# A nanobody against an acidic helical face of MntR

The helices at this site carry many carboxylates, with small nonpolar patches and a few basic side chains between them. A binder has to cover the patches without stripping water from charges that it cannot pair. The target is the transcriptional regulator MntR from Alphaproteobacteria.

Target sequence: MSDGPESQADRFSKARSERASALLEDYTELIADLTDEHGEARLVDIARAMGIAHPTAAKAVSRLKREGLATSRPYRGVFLTEAGEAMAEKARIRHALVFDLLLAIGVPKEAAELDAEGIEHHVSDETLTAFEAFLRKG

Starting nanobody (VHH): EVQLVESGGGLVQPGRSLTLSCAASGFTIEFYEMGWYRQAPGKQRELVAAIWVRYPYYADSVKGRFTISRDNAKNSIYLQMNSLRPEDTALYYCAREQKIRGIKLIIWGQGTQVTVSS

Computed backbone of the complex, before any changes:
Amino acid sequence: MSDGPESQADRFSKARSERASALLEDYTELIADLTDEHGEARLVDIARAMGIAHPTAAKAVSRLKREGLATSRPYRGVFLTEAGEAMAEKARIRHALVFDLLLAIGVPKEAAELDAEGIEHHVSDETLTAFEAFLRKG
Amino acid sequence: EVQLVESGGGLVQPGRSLTLSCAASGFTIEFYEMGWYRQAPGKQRELVAAIWVRYPYYADSVKGRFTISRDNAKNSIYLQMNSLRPEDTALYYCAREQKIRGIKLIIWGQGTQVTVSS
């Protein structure tokens, strides 16, 4: 029963959900950093930073708003909600730990930067705890 | 309001030491890449040293002479510069770096001048 088709479908569904959540995390991080840098996160700056067209950025912001992660006003730009800020902070911490772990085990900086981007959204909380404990020892 | 304030620059003789400090406000430094860059007149700004959580890395030109460190309780980073040379003369900037999907976002301090001459 645990190895049935529904169990496998559940695993694939979780993988798709994790990829979608990863993109939301990247946008919340970006909005937080743009706000720190400019005092606001304008749609044009989001599009520029992500290297995407304005309509694509607008769709991403609309999704963030549906998920309760952001709000916007026509003349004030995009703002994270409390939930959006929490997501951005969690993503920031995860990125830092994964990258620092890769450096600590001898991965060259350029490779570690690329690999951290590819890995960080797939690391479980248990794994992050182990990474942090390992880094604390060294 | 996010700010980075550098201090500790000055005029020093070759072979001497200097410590730079950078106090951060408006955010906590613990999980950001923090670093020191420098810019000599007529040259591009270049990385000197950076530190993630606990592991530092350095430009080849300063390895063995400079040490970056961080103090999360004081929300500050430091650059210990030993065996200074005239080519270390530059405006030194504290920086907060974040990289999202290959895009680097940097917040800069105002800089502190280091001049190494006899």

Numbering is sequential along each chain and follows no antibody scheme, and all edits are in the binder. Every structure and outcome here is computed, and none has been measured.

## CDR1, CDR2 and the helix around target D100

What V53Y in CDR2 does is sharply reduce predicted binding, so the starting design remains the current lead. The valine lies against target A96 and D100, whereas the tyrosine design cannot be placed reliably. A large ring probably has too little room so close to the helix.

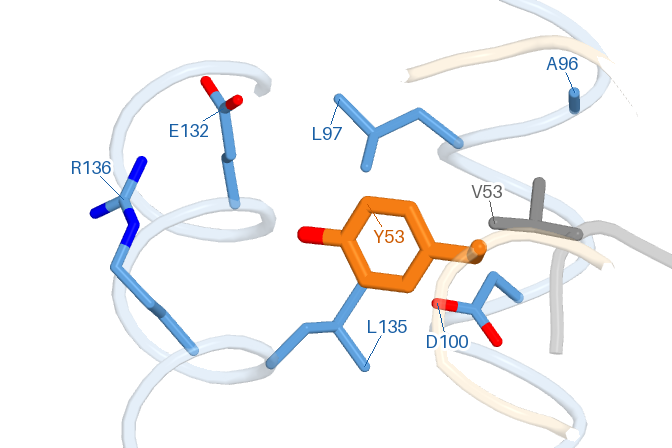
V53Y near target A96, D100 and L135, with the old side chain in gray, the new one in orange and target residues in blue. Throughout, dashed lines are the polar contacts of just the one model drawn; some don't hold up in repeat predictions, and the text doesn't count them.

With F31Y in CDR1 and Y55H in CDR2, the binder is predicted to outperform the current lead, and both edits carry forward. Y31 keeps the phenylalanine's packing on target I93 and A96, though not on L97 in this model. Y55 made a backbone hydrogen bond to target D100 and touched A104; H55 also bonds to D100 and covers both L103 and A104. The smaller ring may fit better, but either edit could account for the gain.

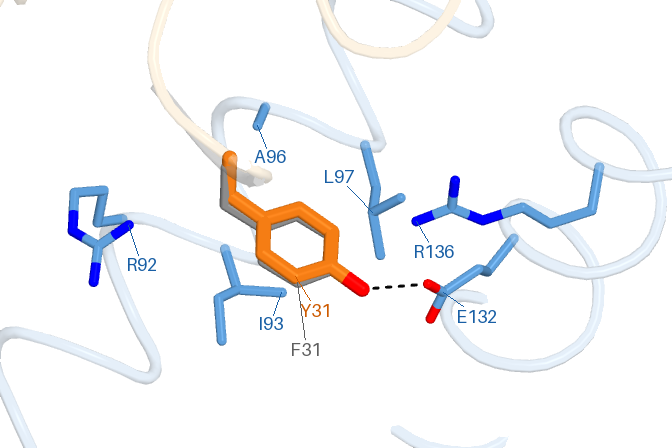
F31Y beside target I93, A96 and L97.

Modelled binding moves upward after W52I and Y57D in CDR2, making this design the current lead. The tryptophan spread across target H95, A96, F99 and D100, while isoleucine touches only F99. Y57 had no steady partner in the previous lead, and D57 forms a salt bridge with target K109. Reduced bulk or the new charge pair could be helping; this design does not separate them.

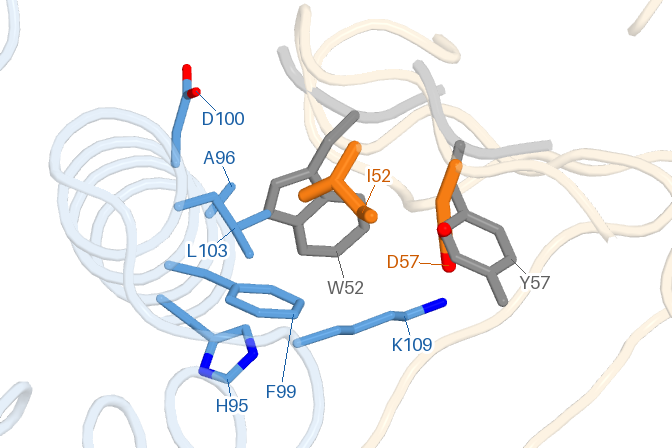
W52I and Y57D with target A96, F99, D100 and K109.

## CDR3 and the surface around target D26

The predicted effect of Y31K in CDR1 with R101Y in CDR3 is a large loss of binding. In the current lead, Y31 covers target I93, A96 and L97, while R101 pairs with target D26, lies against M50 and bonds through its backbone to E117. No trustworthy pose emerges for the variant. Putting a charge on a nonpolar patch and removing one from an acidic patch could both be costly.

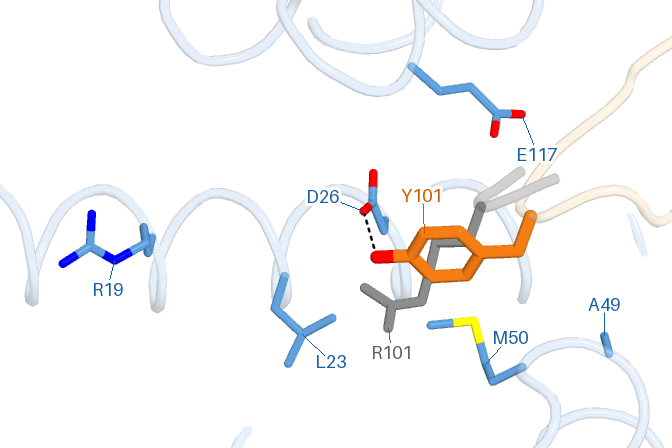
R101Y near target D26, M50 and E117.

Carrying K99G and R101F, the binder is expected to fall far short of the current lead. F101 still rests on target D26 and M50 but cannot form a salt bridge, and glycine gives up the bridge from K99 to target E113. Binder K104 takes over E113, apparently without making up for the two lost positive charges.

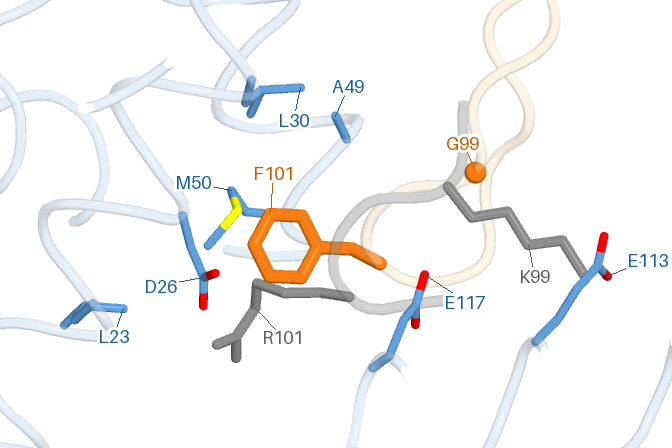
R101F and K99G with target D26, M50, E113 and E117.

Computed binding moves downward with I100L and I106L in CDR3. L100 keeps target E29 and L30 but loses D26, and neighbouring R101 also stops packing on that aspartate. Position 106 only grazes target E37 with either side chain, so the altered branching at 100 seems the likelier cause.

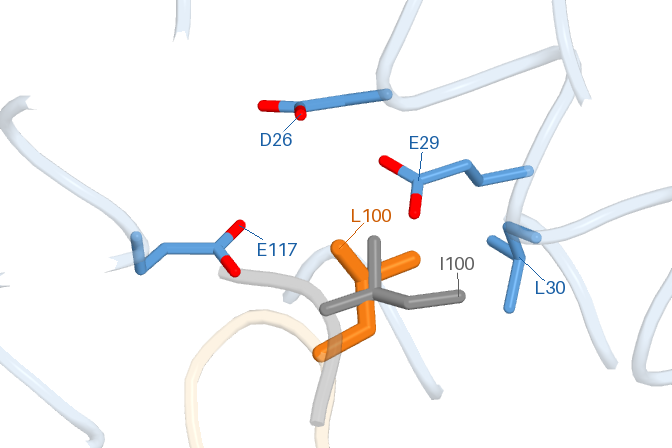
I100L beside target D26, E29 and L30.

What E33W in CDR1 and R101E in CDR3 do together is cut predicted binding severely. W33 trades a salt bridge with target K109 for packing on F99. E101 brings a carboxylate close to target D26 and E117, where arginine had offered a complementary charge. Repulsion is the natural reading, although the tryptophan may contribute.

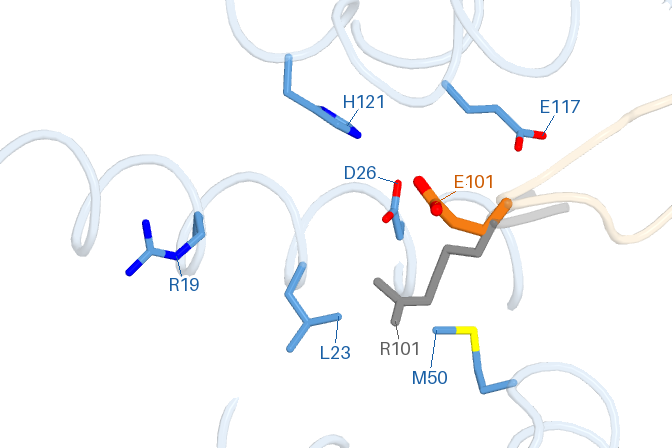
R101E near target D26, M50 and E117.

With Q98V in CDR3, the binder performs about like the current lead in the model, and the edit is not kept. A hydrogen bond to target E29 gives way to packing on target D33. Binder Y31 also loses target L97, and Y32 its hydrogen bond to target R92, so these contacts look dispensable or replaceable.

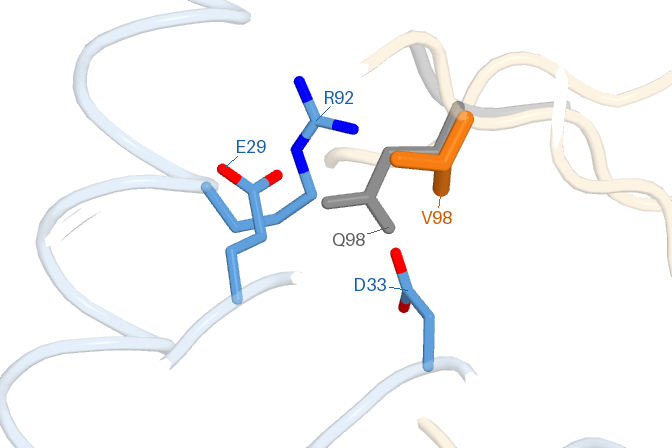
Q98V among target E29, D33 and R92.

## The CDR1 aromatics and the neighbouring loops

Predicted binding drops steeply after Y31L in CDR1 and R54W in CDR2. These replace the ring on the target's I93 patch and an arginine that pairs with target D100 and touches L135. The model cannot settle on a complex, so the lost charge pair and the lost ring are only candidate explanations.

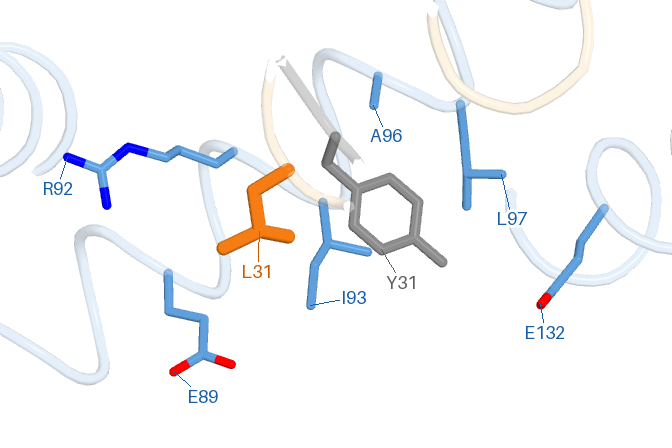
Y31L beside target I93, A96 and L97.

Together, Y32D in CDR1 and K99L in CDR3 greatly weaken modelled binding. Y32 had packed against target R92 and hydrogen-bonded to it, and K99 had paired with target E113. The new pose is too uncertain to read, but both edits make the binder more negative, which plausibly suits this acidic face poorly.

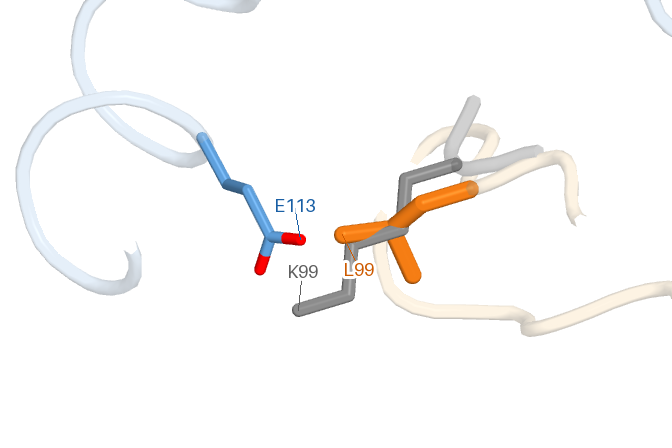
K99L near target E113.

The design with Y32R in CDR1 and K104N in CDR3 is predicted to roughly match the current lead, which stays. R32 forms salt bridges with target D33 and D36, but it loses the tyrosine's hydrogen bond to target R92 and sits near that residue's positive charge. These effects may cancel. Neither side chain at 104 has a steady target partner.

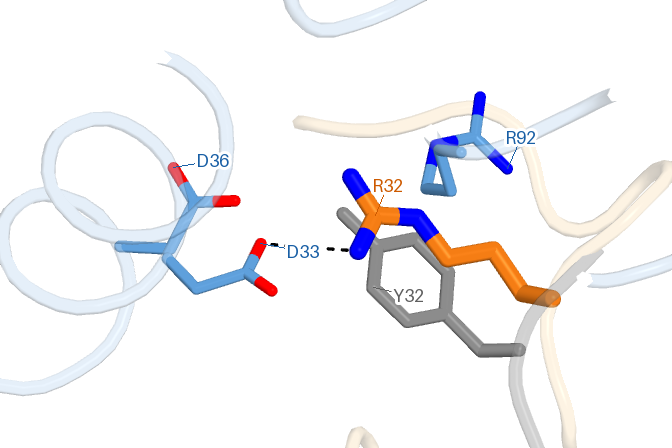
Y32R with target D33, D36 and R92.

## The base of CDR3 and the flanking contacts

In the model, binding moves far downward after R96K at the base of CDR3. Arginine bridges both target D33 and D36 and packs against D36, whereas lysine retains only the D36 salt bridge. Binder Y31 also slips off target L97. Since the charge is unchanged, the likely difference is the broad guanidinium group, which can span two carboxylates.

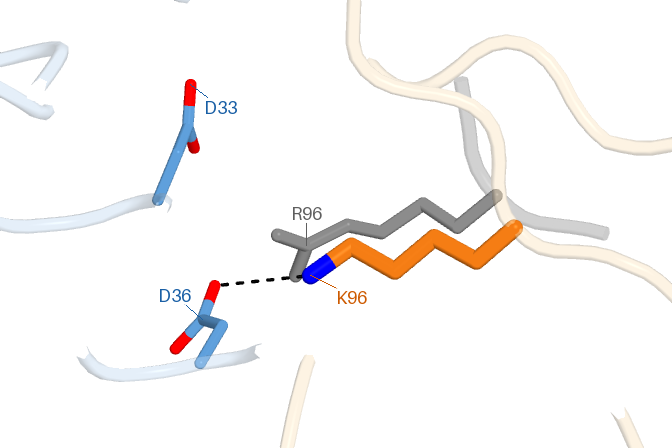
R96K beside target D33 and D36.

What Y31P in CDR1 does is strongly reduce expected binding. Proline touches target R92 and I93 but leaves A96 and L97, which the tyrosine covered, and binder R54 loses target L135. A smaller contact surface and a constrained loop backbone could both be responsible.

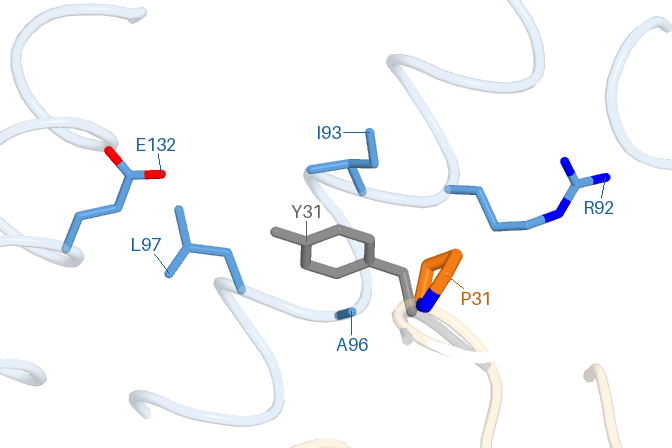
Y31P near target R92, I93, A96 and L97.

With A50V in CDR2, the binder is computed to perform much like the current lead, and alanine stays. Either residue only brushes target K109. Binder E33 loses its salt bridge to that lysine and binder I103 its contact with target A49, at little apparent cost.

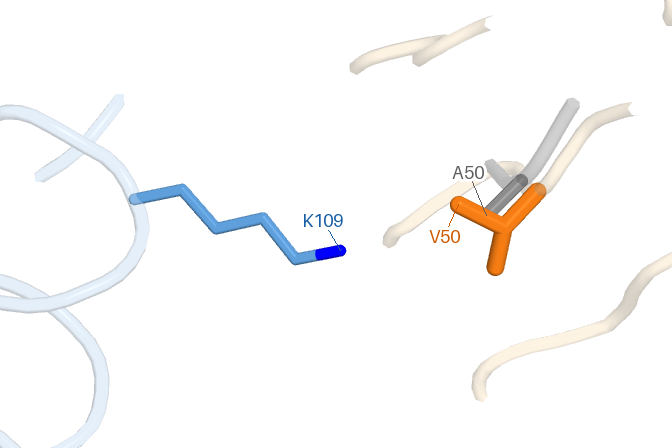
A50V near target K109.

Predicted binding falls a long way after R96Y and R101K in CDR3. Y96 offers a hydrogen bond to target D36 in place of salt bridges to D33 and D36. K101 pairs with target D26 and E117 but no longer touches M50. Given the result for R96K, position 96 could explain the drop, so whether lysine serves at 101 remains open.

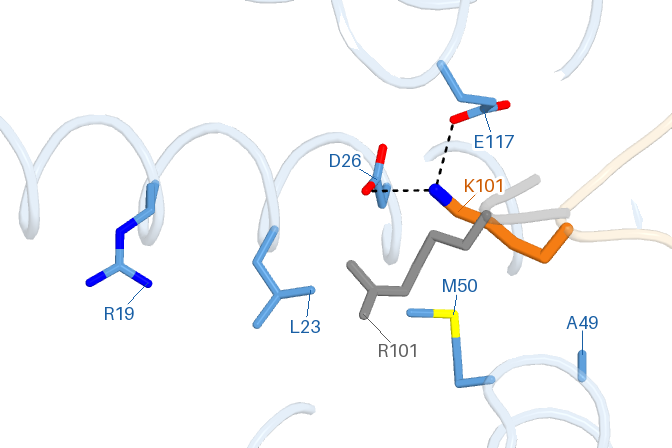
R101K with target D26, M50 and E117.

Combining R96K with I103Y in CDR3 lowers modelled binding greatly. Lysine again reaches target D36 without D33, while Y103 rests on target A49 as the isoleucine did. Binder R54, Q98 and R101 also lose contacts. R96K alone gives a large predicted loss, so this says little about the tyrosine.

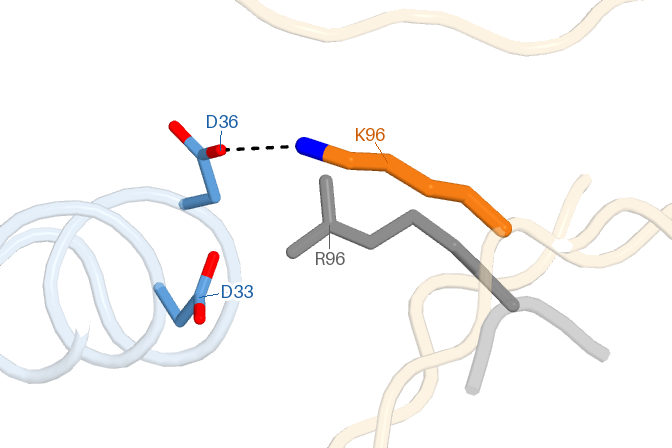
R96K, from the design that also carries I103Y, beside target D33 and D36.

## The CDR2 edge near target K109

With D57Q, the binder is predicted to outperform the current lead, and the edit is kept. The salt bridge to target K109 disappears, and glutamine only skims L103 and K109, so local contacts do not explain the gain. Elsewhere, binder E30 pairs with target R136, Y31 shifts from target A96 toward E132, and I52 picks up A96. Shedding a negative charge may help the binder settle on this acidic surface.

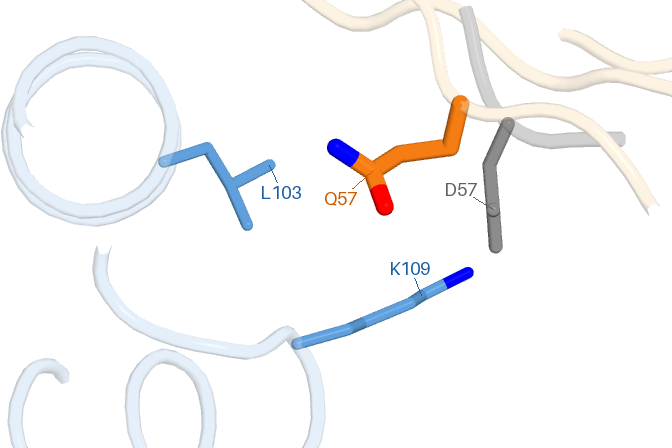
D57Q beside target L103 and K109.

## What this face of MntR wants

The best design overall is the one with D57Q, which differs from the start by F31Y, W52I, Y55H and Y57Q. Its predicted binding is far better than that of the start, and its interface is modelled with moderate confidence.

Final nanobody: EVQLVESGGGLVQPGRSLTLSCAASGFTIEYYEMGWYRQAPGKQRELVAAIIVRHPQYADSVKGRFTISRDNAKNSIYLQMNSLRPEDTALYYCAREQKIRGIKLIIWGQGTQVTVSS

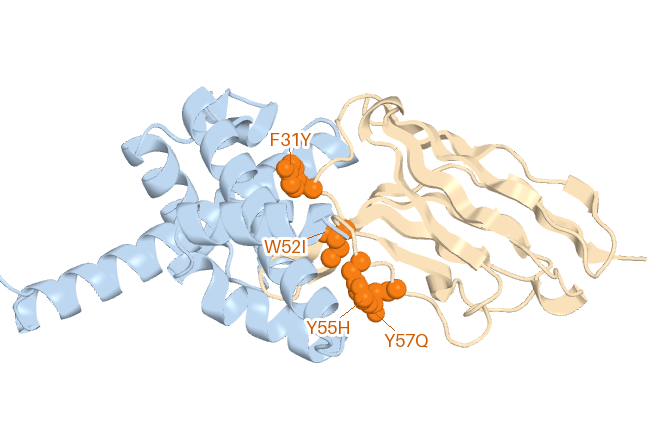
The whole final complex, with the target in pale blue, the binder in pale orange and side chains that differ from the start as orange spheres.

The predictions favor a CDR3 that meets the target's carboxylates with well-placed positive charges. The clearest case is arginine at 96, spanning target D33 and D36, where even lysine falls far short. They also favor K99 against target E113, R101 against D26 and isoleucine at 100 between the two, although those positions are only changed in pairs of edits.

Along the target helix from I93 to A104, the preferred pattern is an aromatic ring at binder position 31 and a compact valine at 53. I52, R54 and H55 accompany them in the best design, with their separate contributions unresolved. Neutral glutamine is favored over aspartate at 57, even at the price of a salt bridge. Positions 50, 98 and 104 tolerate the substitutions tried, and 32 accepts arginine alongside K104N.

The predictions argue against a bulky ring at 53, proline at 31, replacing the arginine at 96, and designs that remove or reverse the positive charges facing the target's acids.